# Variants of a minibinder against a DUF3990 domain-containing protein

The target is a DUF3990 domain-containing protein from the Bacillus cereus group.

Target sequence: MKINLYHRASKEKAESIMKNGFRLPDESGRWGKGIYFATTDNWQISSFGDTVIKAVVDSSDILSRKYELIARDYDLDLEEPEGYTHMDEFVTRILRYKGIAIDYENNEYEDIEVCIYDTSVLLGIQILSCG

Starting binder sequence: MPLRDELREIFAYSENPEREVRAFLEEIAESERGRRIVEESVREFVRAMRAGDPEEAVRIVLRAVGRLFREARSR

Folding the sequences together gives this model.
Amino acid sequence: MKINLYHRASKEKAESIMKNGFRLPDESGRWGKGIYFATTDNWQISSFGDTVIKAVVDSSDILSRKYELIARDYDLDLEEPEGYTHMDEFVTRILRYKGIAIDYENNEYEDIEVCIYDTSVLLGIQILSCG
Amino acid sequence: MPLRDELREIFAYSENPEREVRAFLEEIAESERGRRIVEESVREFVRAMRAGDPEEAVRIVLRAVGRLFREARSR
Repeated sequence: MKINLYHRASKEKAESIMKNGFRLPDESGRWGKGIYFATTDNWQISSFGDTVIKAVVDSSDILSRKYELIARDYDLDLEEPEGYTHMDEFVTRILRYKGIAIDYENNEYEDIEVCIYDTSVLLGIQILSCG
Repeated sequence: MPLRDELREIFAYSENPEREVRAFLEEIAESERGRRIVEESVREFVRAMRAGDPEEAVRIVLRAVGRLFREARSR
């Protein structure tokens, strides 16, 4: 199944992405070295910029399970750095997914953060106008 | 292929599921403590398979993967 992903950036960065594609960062974010998206474009106010980029990914490439269940399945400690800092290595090398959807059992938000560790799975990249 | 899907194929088609699971876990385990975790986990896996409980067998392997990952990071 295809899912839509949305990324906010400055106009200049968005133009670079359209020309060169997404590039994995050298610095780790909360869930590792990846590109961070949201599943909706409801982010109308953003400190990252006002240009929205849409991409598409196959849901089969994404580990999509409530985080508490992932922690239970793999006996992870939700409070330890290994549960966050090395998630990119765990998800990609060991679990063999290309990204993870960060969802919690008590999450009532429609919007879900998705971290993509392999940019080759991102399809249909296009700029959306910010109104 | 995602790990869970690979495990389902092992259960469905493998001539020797114990050997395949052991080999996979040993690739993660590089320490003496890690190898003990592998041995414990394989014994539990075999017990679950003999009891006809493939869902428990899957759970055992997934937990072993997490334990081995944490052990490797604690060095």

All structures and binding effects described here are computed predictions, with none measured experimentally.

## V65Y

V65Y, in the binder's fourth helix, is predicted to impair binding. Val65 rests against the target's Tyr74 and Phe90, whereas the tyrosine cannot be placed reliably. Its contacts are therefore unknown, but a large ring may not fit beside these two aromatic residues. The starting design remains the baseline, the best design so far and the parent of the next variant.

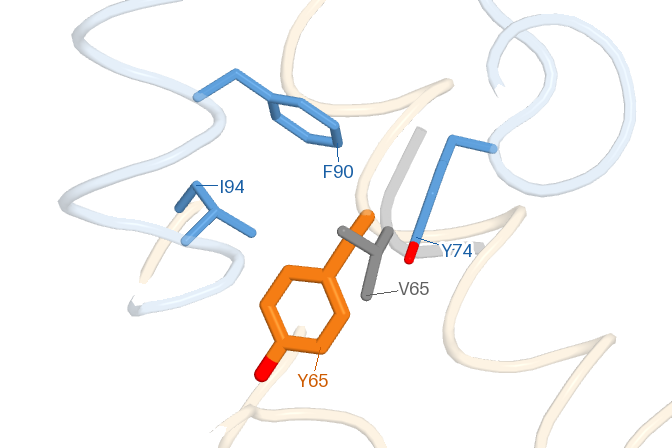
V65Y with target Tyr74, Phe90 and Ile94, showing the old side chain in gray, the new one in orange and target residues in blue. Each close-up shows one of several predicted models, with close polar atoms joined by dashes; some don't hold up in repeat predictions, and the text doesn't count them.

## R63Y

Predicted binding is about the same with R63Y, also in helix 4. The tyrosine replaces a salt bridge to target Asp75 with a hydrogen bond and keeps the backbone hydrogen bond to target Asp73. Binder Arg67 also comes against Asp75, while binder Leu62 and Val65 lose some packing. These changes plausibly offset one another, and the baseline keeps Arg63.

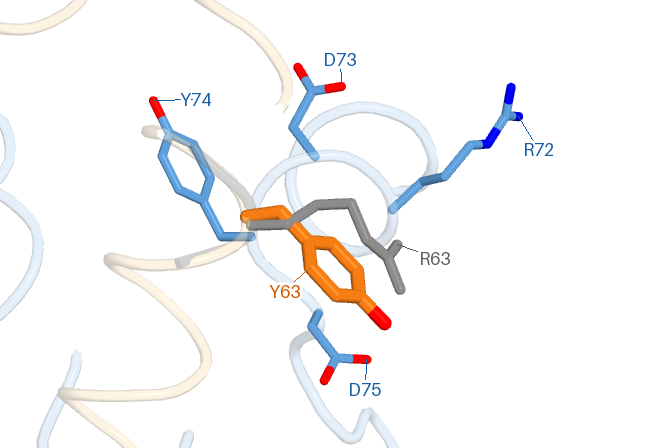
R63Y beside target Arg72, Asp73, Tyr74 and Asp75.

## R4E

In helix 1, R4E is predicted to improve binding. Binder Arg4 forms a salt bridge with target Asp73, but it also lies close to the positive charge of target Arg65. Glu4 gives up that bridge, pairs with Arg65 instead and hydrogen-bonds to target Tyr74. Turning a repulsion into an attraction is the likely benefit. This variant becomes the baseline.

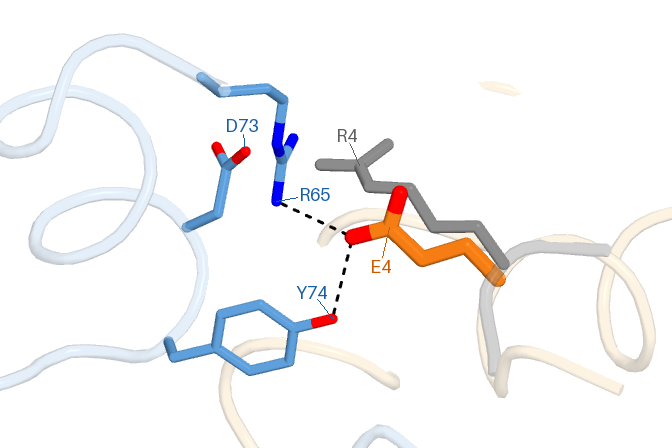
R4E with target Arg65, Asp73 and Tyr74.

## P2L

The swap P2L, in the N-terminal loop, is predicted to impair binding. Like the proline, Leu2 lies against target Tyr97, and it adds a backbone hydrogen bond to that residue. However, binder Leu3 loses its backbone hydrogen bond to target Leu95, and binder Glu4 loses its bond to target Tyr74. Proline's rigidity may hold these neighbours in position. Pro2 stays.

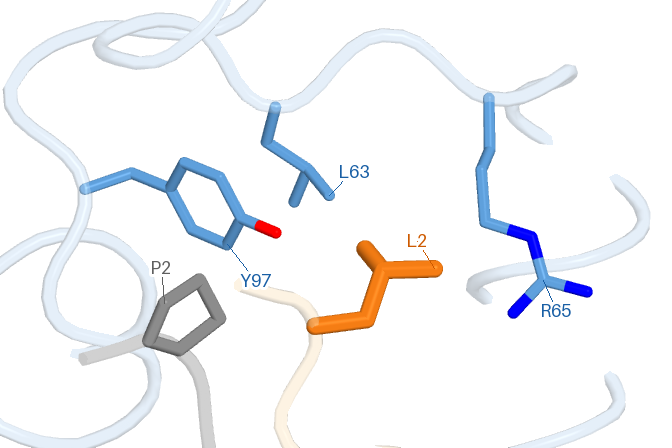
P2L near target Leu63, Arg65 and Tyr97, with the old binder laid onto the new pose.

## N16D

N16D leaves predicted binding essentially unchanged. Neither asparagine nor aspartate makes a lasting contact with the target from this loop position, so the added negative charge probably has little to act on. The swap is not carried forward.

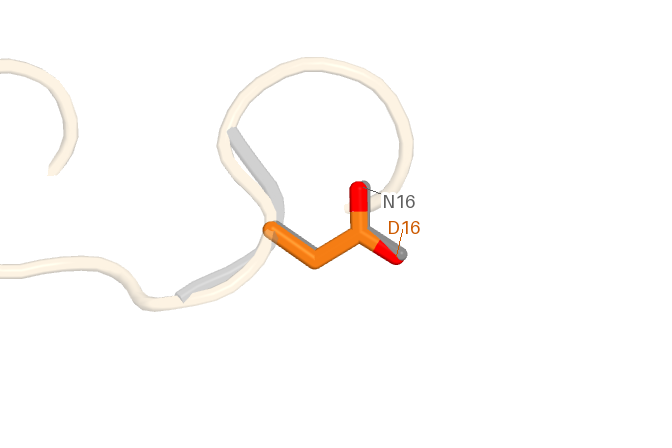
N16D, with no target residue close enough to be drawn.

## G66A

With G66A, in helix 4, binding is predicted to hold about level. Gly66 only grazes target Tyr74, while the alanine's methyl group packs against both Tyr74 and Phe90. Elsewhere, binder Met1 and Arg63 gain hydrogen bonds and Glu4 switches its bond from target Tyr74 to Tyr97, but binder Ile28 and Leu62 lose some packing. A methyl seems to fit without net benefit, and the baseline keeps Gly66.

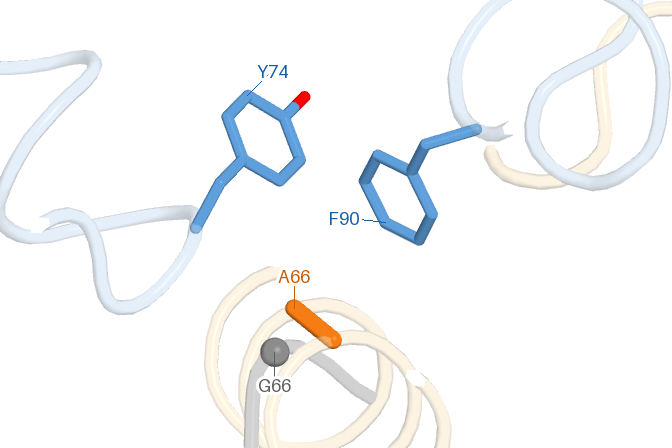
G66A beside target Tyr74 and Phe90.

## M1K

At the binder's N-terminus, M1K has no appreciable effect on predicted binding. Methionine and lysine both make only glancing contact with target Arg96, perhaps too little for the like charges to matter. Met1 is retained.

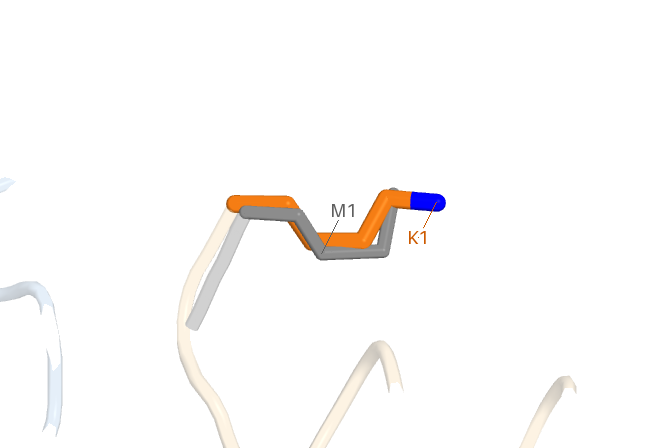
M1K, shown without target residues because none is near enough.

## F69I

F69I is predicted to impair binding severely. From helix 4, Phe69 packs against His86, Glu89 and Phe90 on a helical stretch of the target. No dependable placement emerges for the isoleucine, so its contacts cannot be compared. A shorter, branched side chain probably cannot cover the surface that the flat ring does, even though both are hydrophobic. The baseline is unchanged.

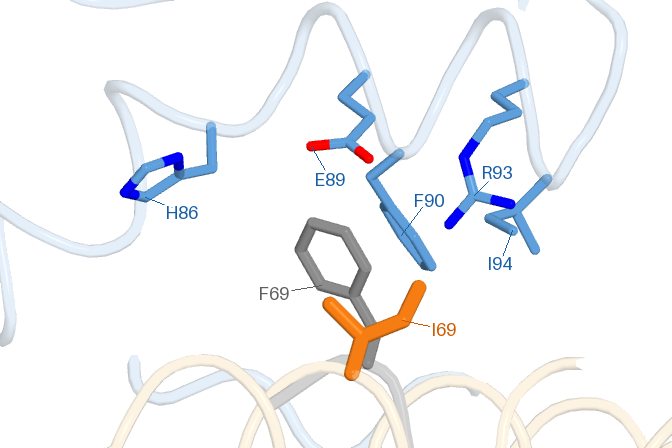
F69I with target His86, Glu89, Phe90, Arg93 and Ile94.

## E4L

Back in helix 1, E4L is predicted to impair binding. Leucine can make neither the salt bridge to target Arg65 nor the hydrogen bond to target Tyr74, which it merely brushes. Binder Phe24, Val65 and Arg70 gain packing, apparently too little to compensate. Together with R4E, this suggests that the negative charge is useful in itself, beyond the removal of arginine. Glu4 stays.

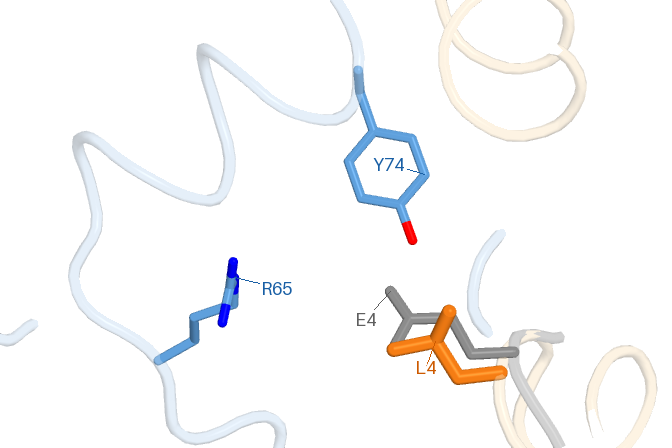
E4L beside target Arg65 and Tyr74.

## V65A

V65A is predicted to improve binding. In the baseline, binder Val65 presses on target Tyr74, whereas Ala65 only skims target Phe90 and Ile94. Binder Arg67 gains contact with target Asp75, while binder Glu4 loses its bond to Tyr74, and Leu62 and Arg63 give up interactions with target Asp73. The contacts alone do not explain the gain, though a smaller side chain may let helix 4 settle more comfortably. The baseline now carries R4E+V65A.

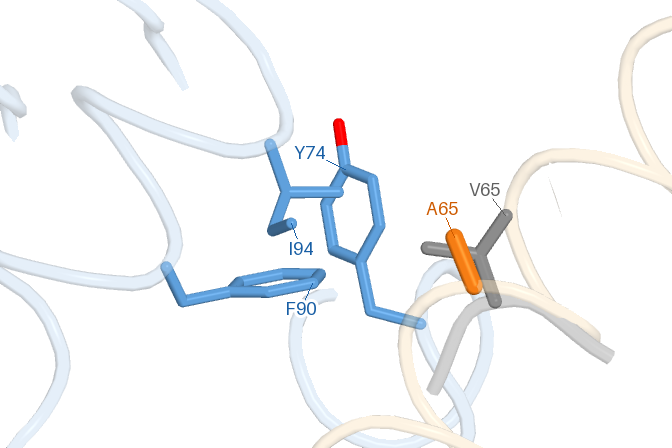
V65A with target Tyr74, Phe90 and Ile94.

## A65M

At the same position, A65M is predicted to impair binding sharply. The methionine packs on target Ile94, as binder Phe69 now does too, and binder Glu4 regains its hydrogen bond to target Tyr74. Added contacts thus need not mean a better design. With tyrosine ranking below valine, and both valine and methionine below alanine, the likeliest reading is that space here is limited. Ala65 remains.

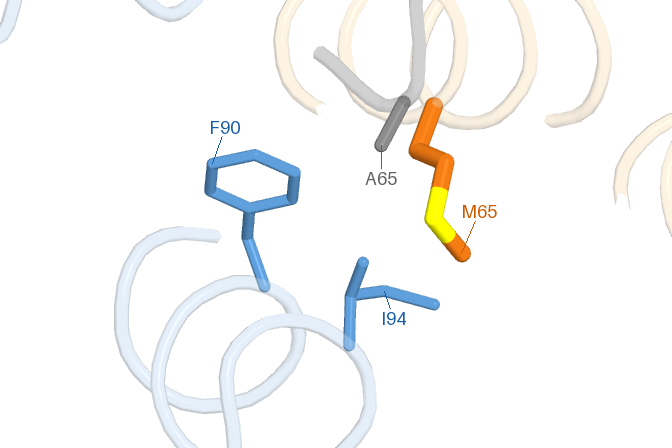
A65M beside target Phe90 and Ile94.

## E6L

E6L, in helix 1, is predicted to impair binding greatly. Binder Glu6 forms a salt bridge with target Arg96, which the uncharged leucine hardly reaches. Binder Arg63 recovers its backbone hydrogen bond to target Asp73, but the lost charge pair appears to matter much more. The baseline keeps Glu6.

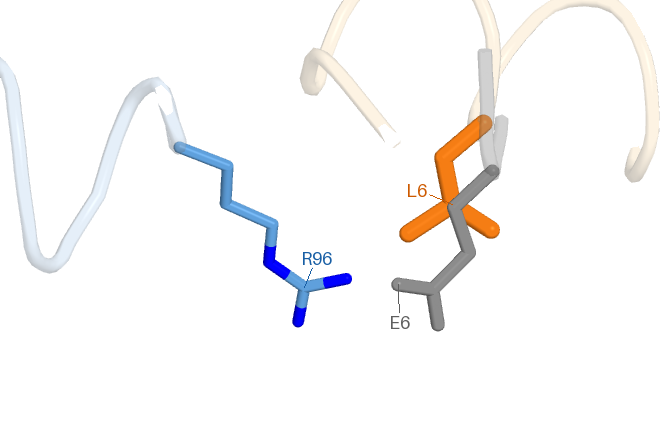
E6L with target Arg96.

## M49L

In helix 3, M49L is predicted to improve binding. Neither side chain is in sustained contact with the target, so the interface offers no explanation. Leucine might favor the binder's own packing, but that is conjecture. The swap is carried forward, making the baseline R4E+M49L+V65A.

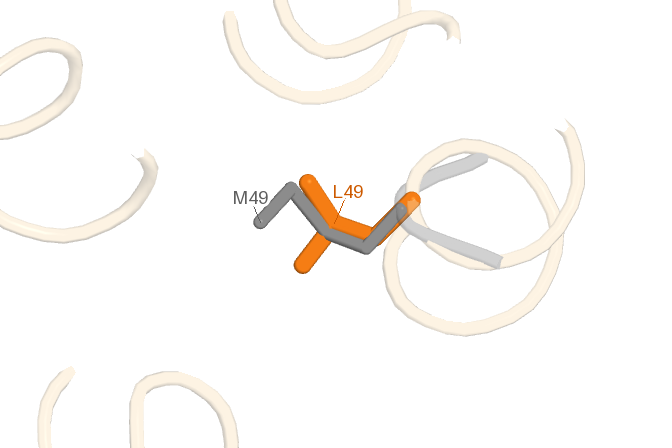
M49L, with no target residue within drawing range.

## L3F

The helix 1 swap L3F is predicted to impair binding strongly. Phenylalanine keeps both the packing and the backbone hydrogen bond that leucine makes with target Leu95. The differences lie elsewhere: binder Arg63 moves from target Asp73 to Asp75, binder Arg67 leaves Asp75, and binder Glu4 and Leu62 gain contacts. These shifts do not clearly account for so large an effect, although the bulkier ring may alter how the binder sits. Leu3 is retained.

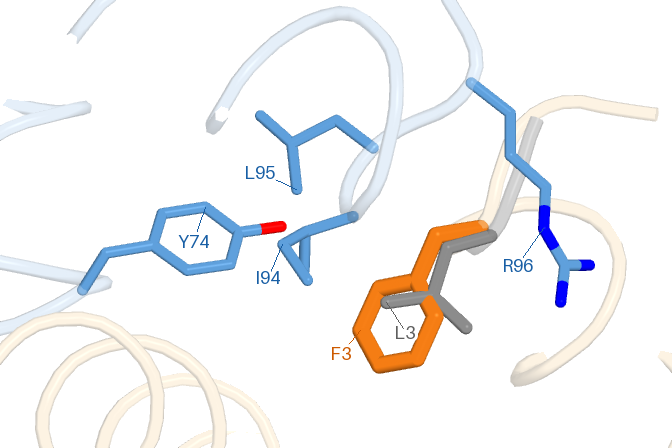
L3F with target Tyr74, Ile94, Leu95 and Arg96.

## E26L

Predicted binding barely moves with E26L. This helix 2 position has no persistent target contact as either glutamate or leucine, which probably explains why removing the charge matters so little. The baseline stays as it is.

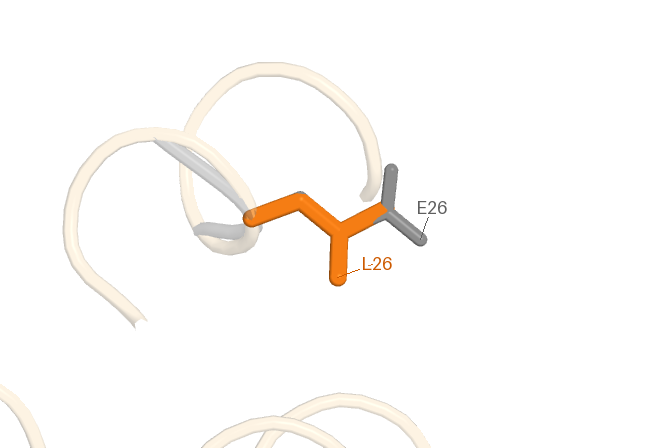
E26L, with no target residue near enough to appear.

## G66L

G66L is predicted to impair binding by a wide margin. Binder Gly66 lightly touches target Tyr74, Asp75, Leu76 and Phe90, and the leucine packs against Tyr74 and Phe90. Binder Phe69 then trades target His86 for Ile94, and binder Arg67 loses Asp75. Since alanine is tolerated on an earlier baseline, the gap seems to admit a methyl, while leucine may displace the neighbouring contacts. Gly66 stays.

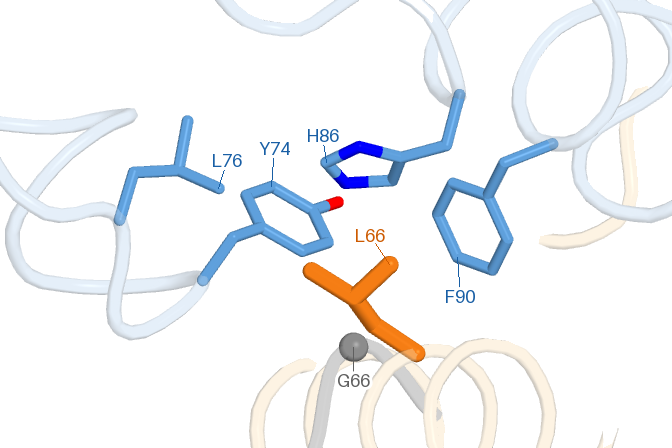
G66L among target Tyr74, Leu76, His86 and Phe90.

## P2G

In the N-terminal loop, P2G is predicted to impair binding heavily. The proline's packing on target Tyr97 gives way to faint contacts with target Leu95, Arg96 and Tyr97, and binder Arg63 comes away from target Asp73. Leucine at this position keeps the packing yet also falls short, so proline probably supplies both a contact surface and a restrained backbone. Glycine offers neither, and the swap is dropped.

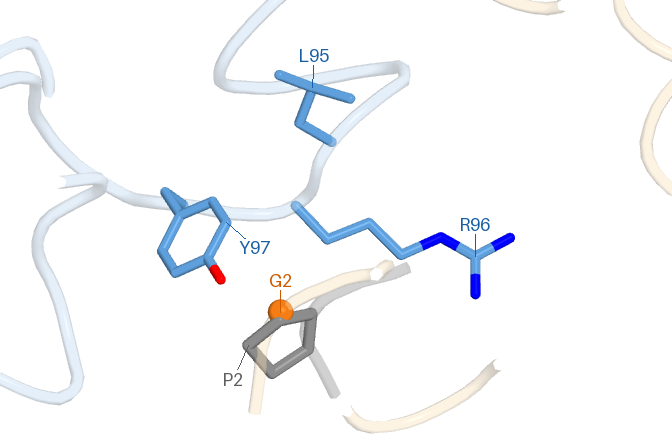
P2G beside target Leu95, Arg96 and Tyr97.

## M1E

M1E is predicted to impair binding severely. Where Met1 grazes target Arg96, Glu1 lies against target Tyr97. Binder Leu3 loses its backbone hydrogen bond to target Leu95, and binder Glu4 comes near the like charge of target Asp73. Farther off, binder Arg63 loses Asp73 and binder Phe69 exchanges target Glu89 for Ile94. Lysine is tolerated here, so the acid may be drawing the N-terminus into a less favorable arrangement. The baseline keeps Met1.

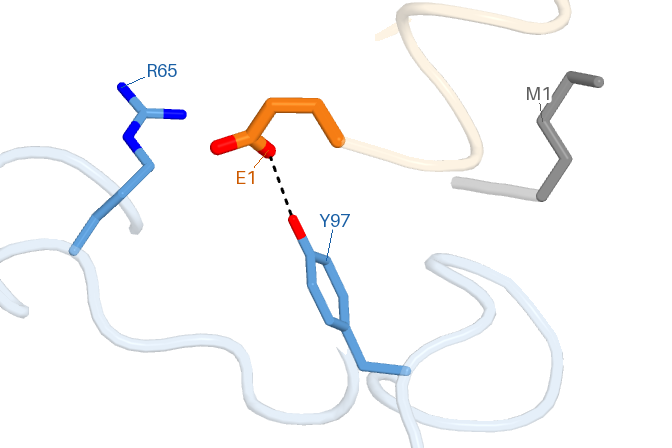
M1E near target Arg65 and Tyr97, with the old binder superposed on the new pose.

## R4E+M49L+V65A

The best design of the series carries R4E+M49L+V65A. Together these swaps are predicted to improve binding greatly over the starting design, and the interface is modelled with confidence.

Final binder sequence: MPLEDELREIFAYSENPEREVRAFLEEIAESERGRRIVEESVREFVRALRAGDPEEAVRIVLRAAGRLFREARSR

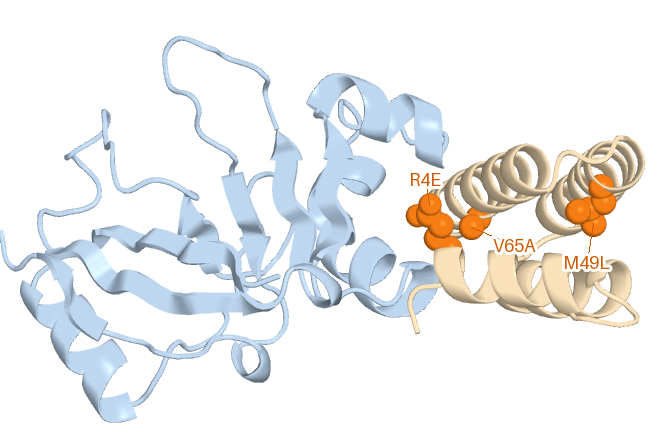
The whole final complex, with the target in pale blue, the binder in pale orange and the side chains changed by R4E+M49L+V65A as orange spheres.

## What this target wants from a binder

Near the binder's N-terminus, the predictions favor acidic side chains facing the target's arginines: Glu4 for target Arg65 and Glu6 for target Arg96. They also favor a rigid Pro2 against target Tyr97, and Leu3 against target Leu95 with a hydrogen bond between their backbones.

On helix 4, they favor the aromatic Phe69 across target His86, Glu89 and Phe90, with small residues nearby: alanine at binder position 65 and glycine or alanine at 66. Binder Leu62 packs on target Tyr74, and Ile28, from helix 2, on target Ile94. Around this patch, binder Arg63, Arg67, Arg70 and Arg73 meet the target's acidic Asp73, Asp75 and Glu89. Of these arginines only Arg63 is varied, and tyrosine serves about as well. Away from the interface, leucine is preferred to methionine at binder position 49, for reasons the contacts do not show.

The predictions argue against bulk at binder positions 65 and 66, phenylalanine at 3, isoleucine at 69, glutamate at 1, and giving up Pro2 or either of the glutamates at 4 and 6. Overall, they favor matched charges and side chains sized to the available space over simply adding hydrophobic contact.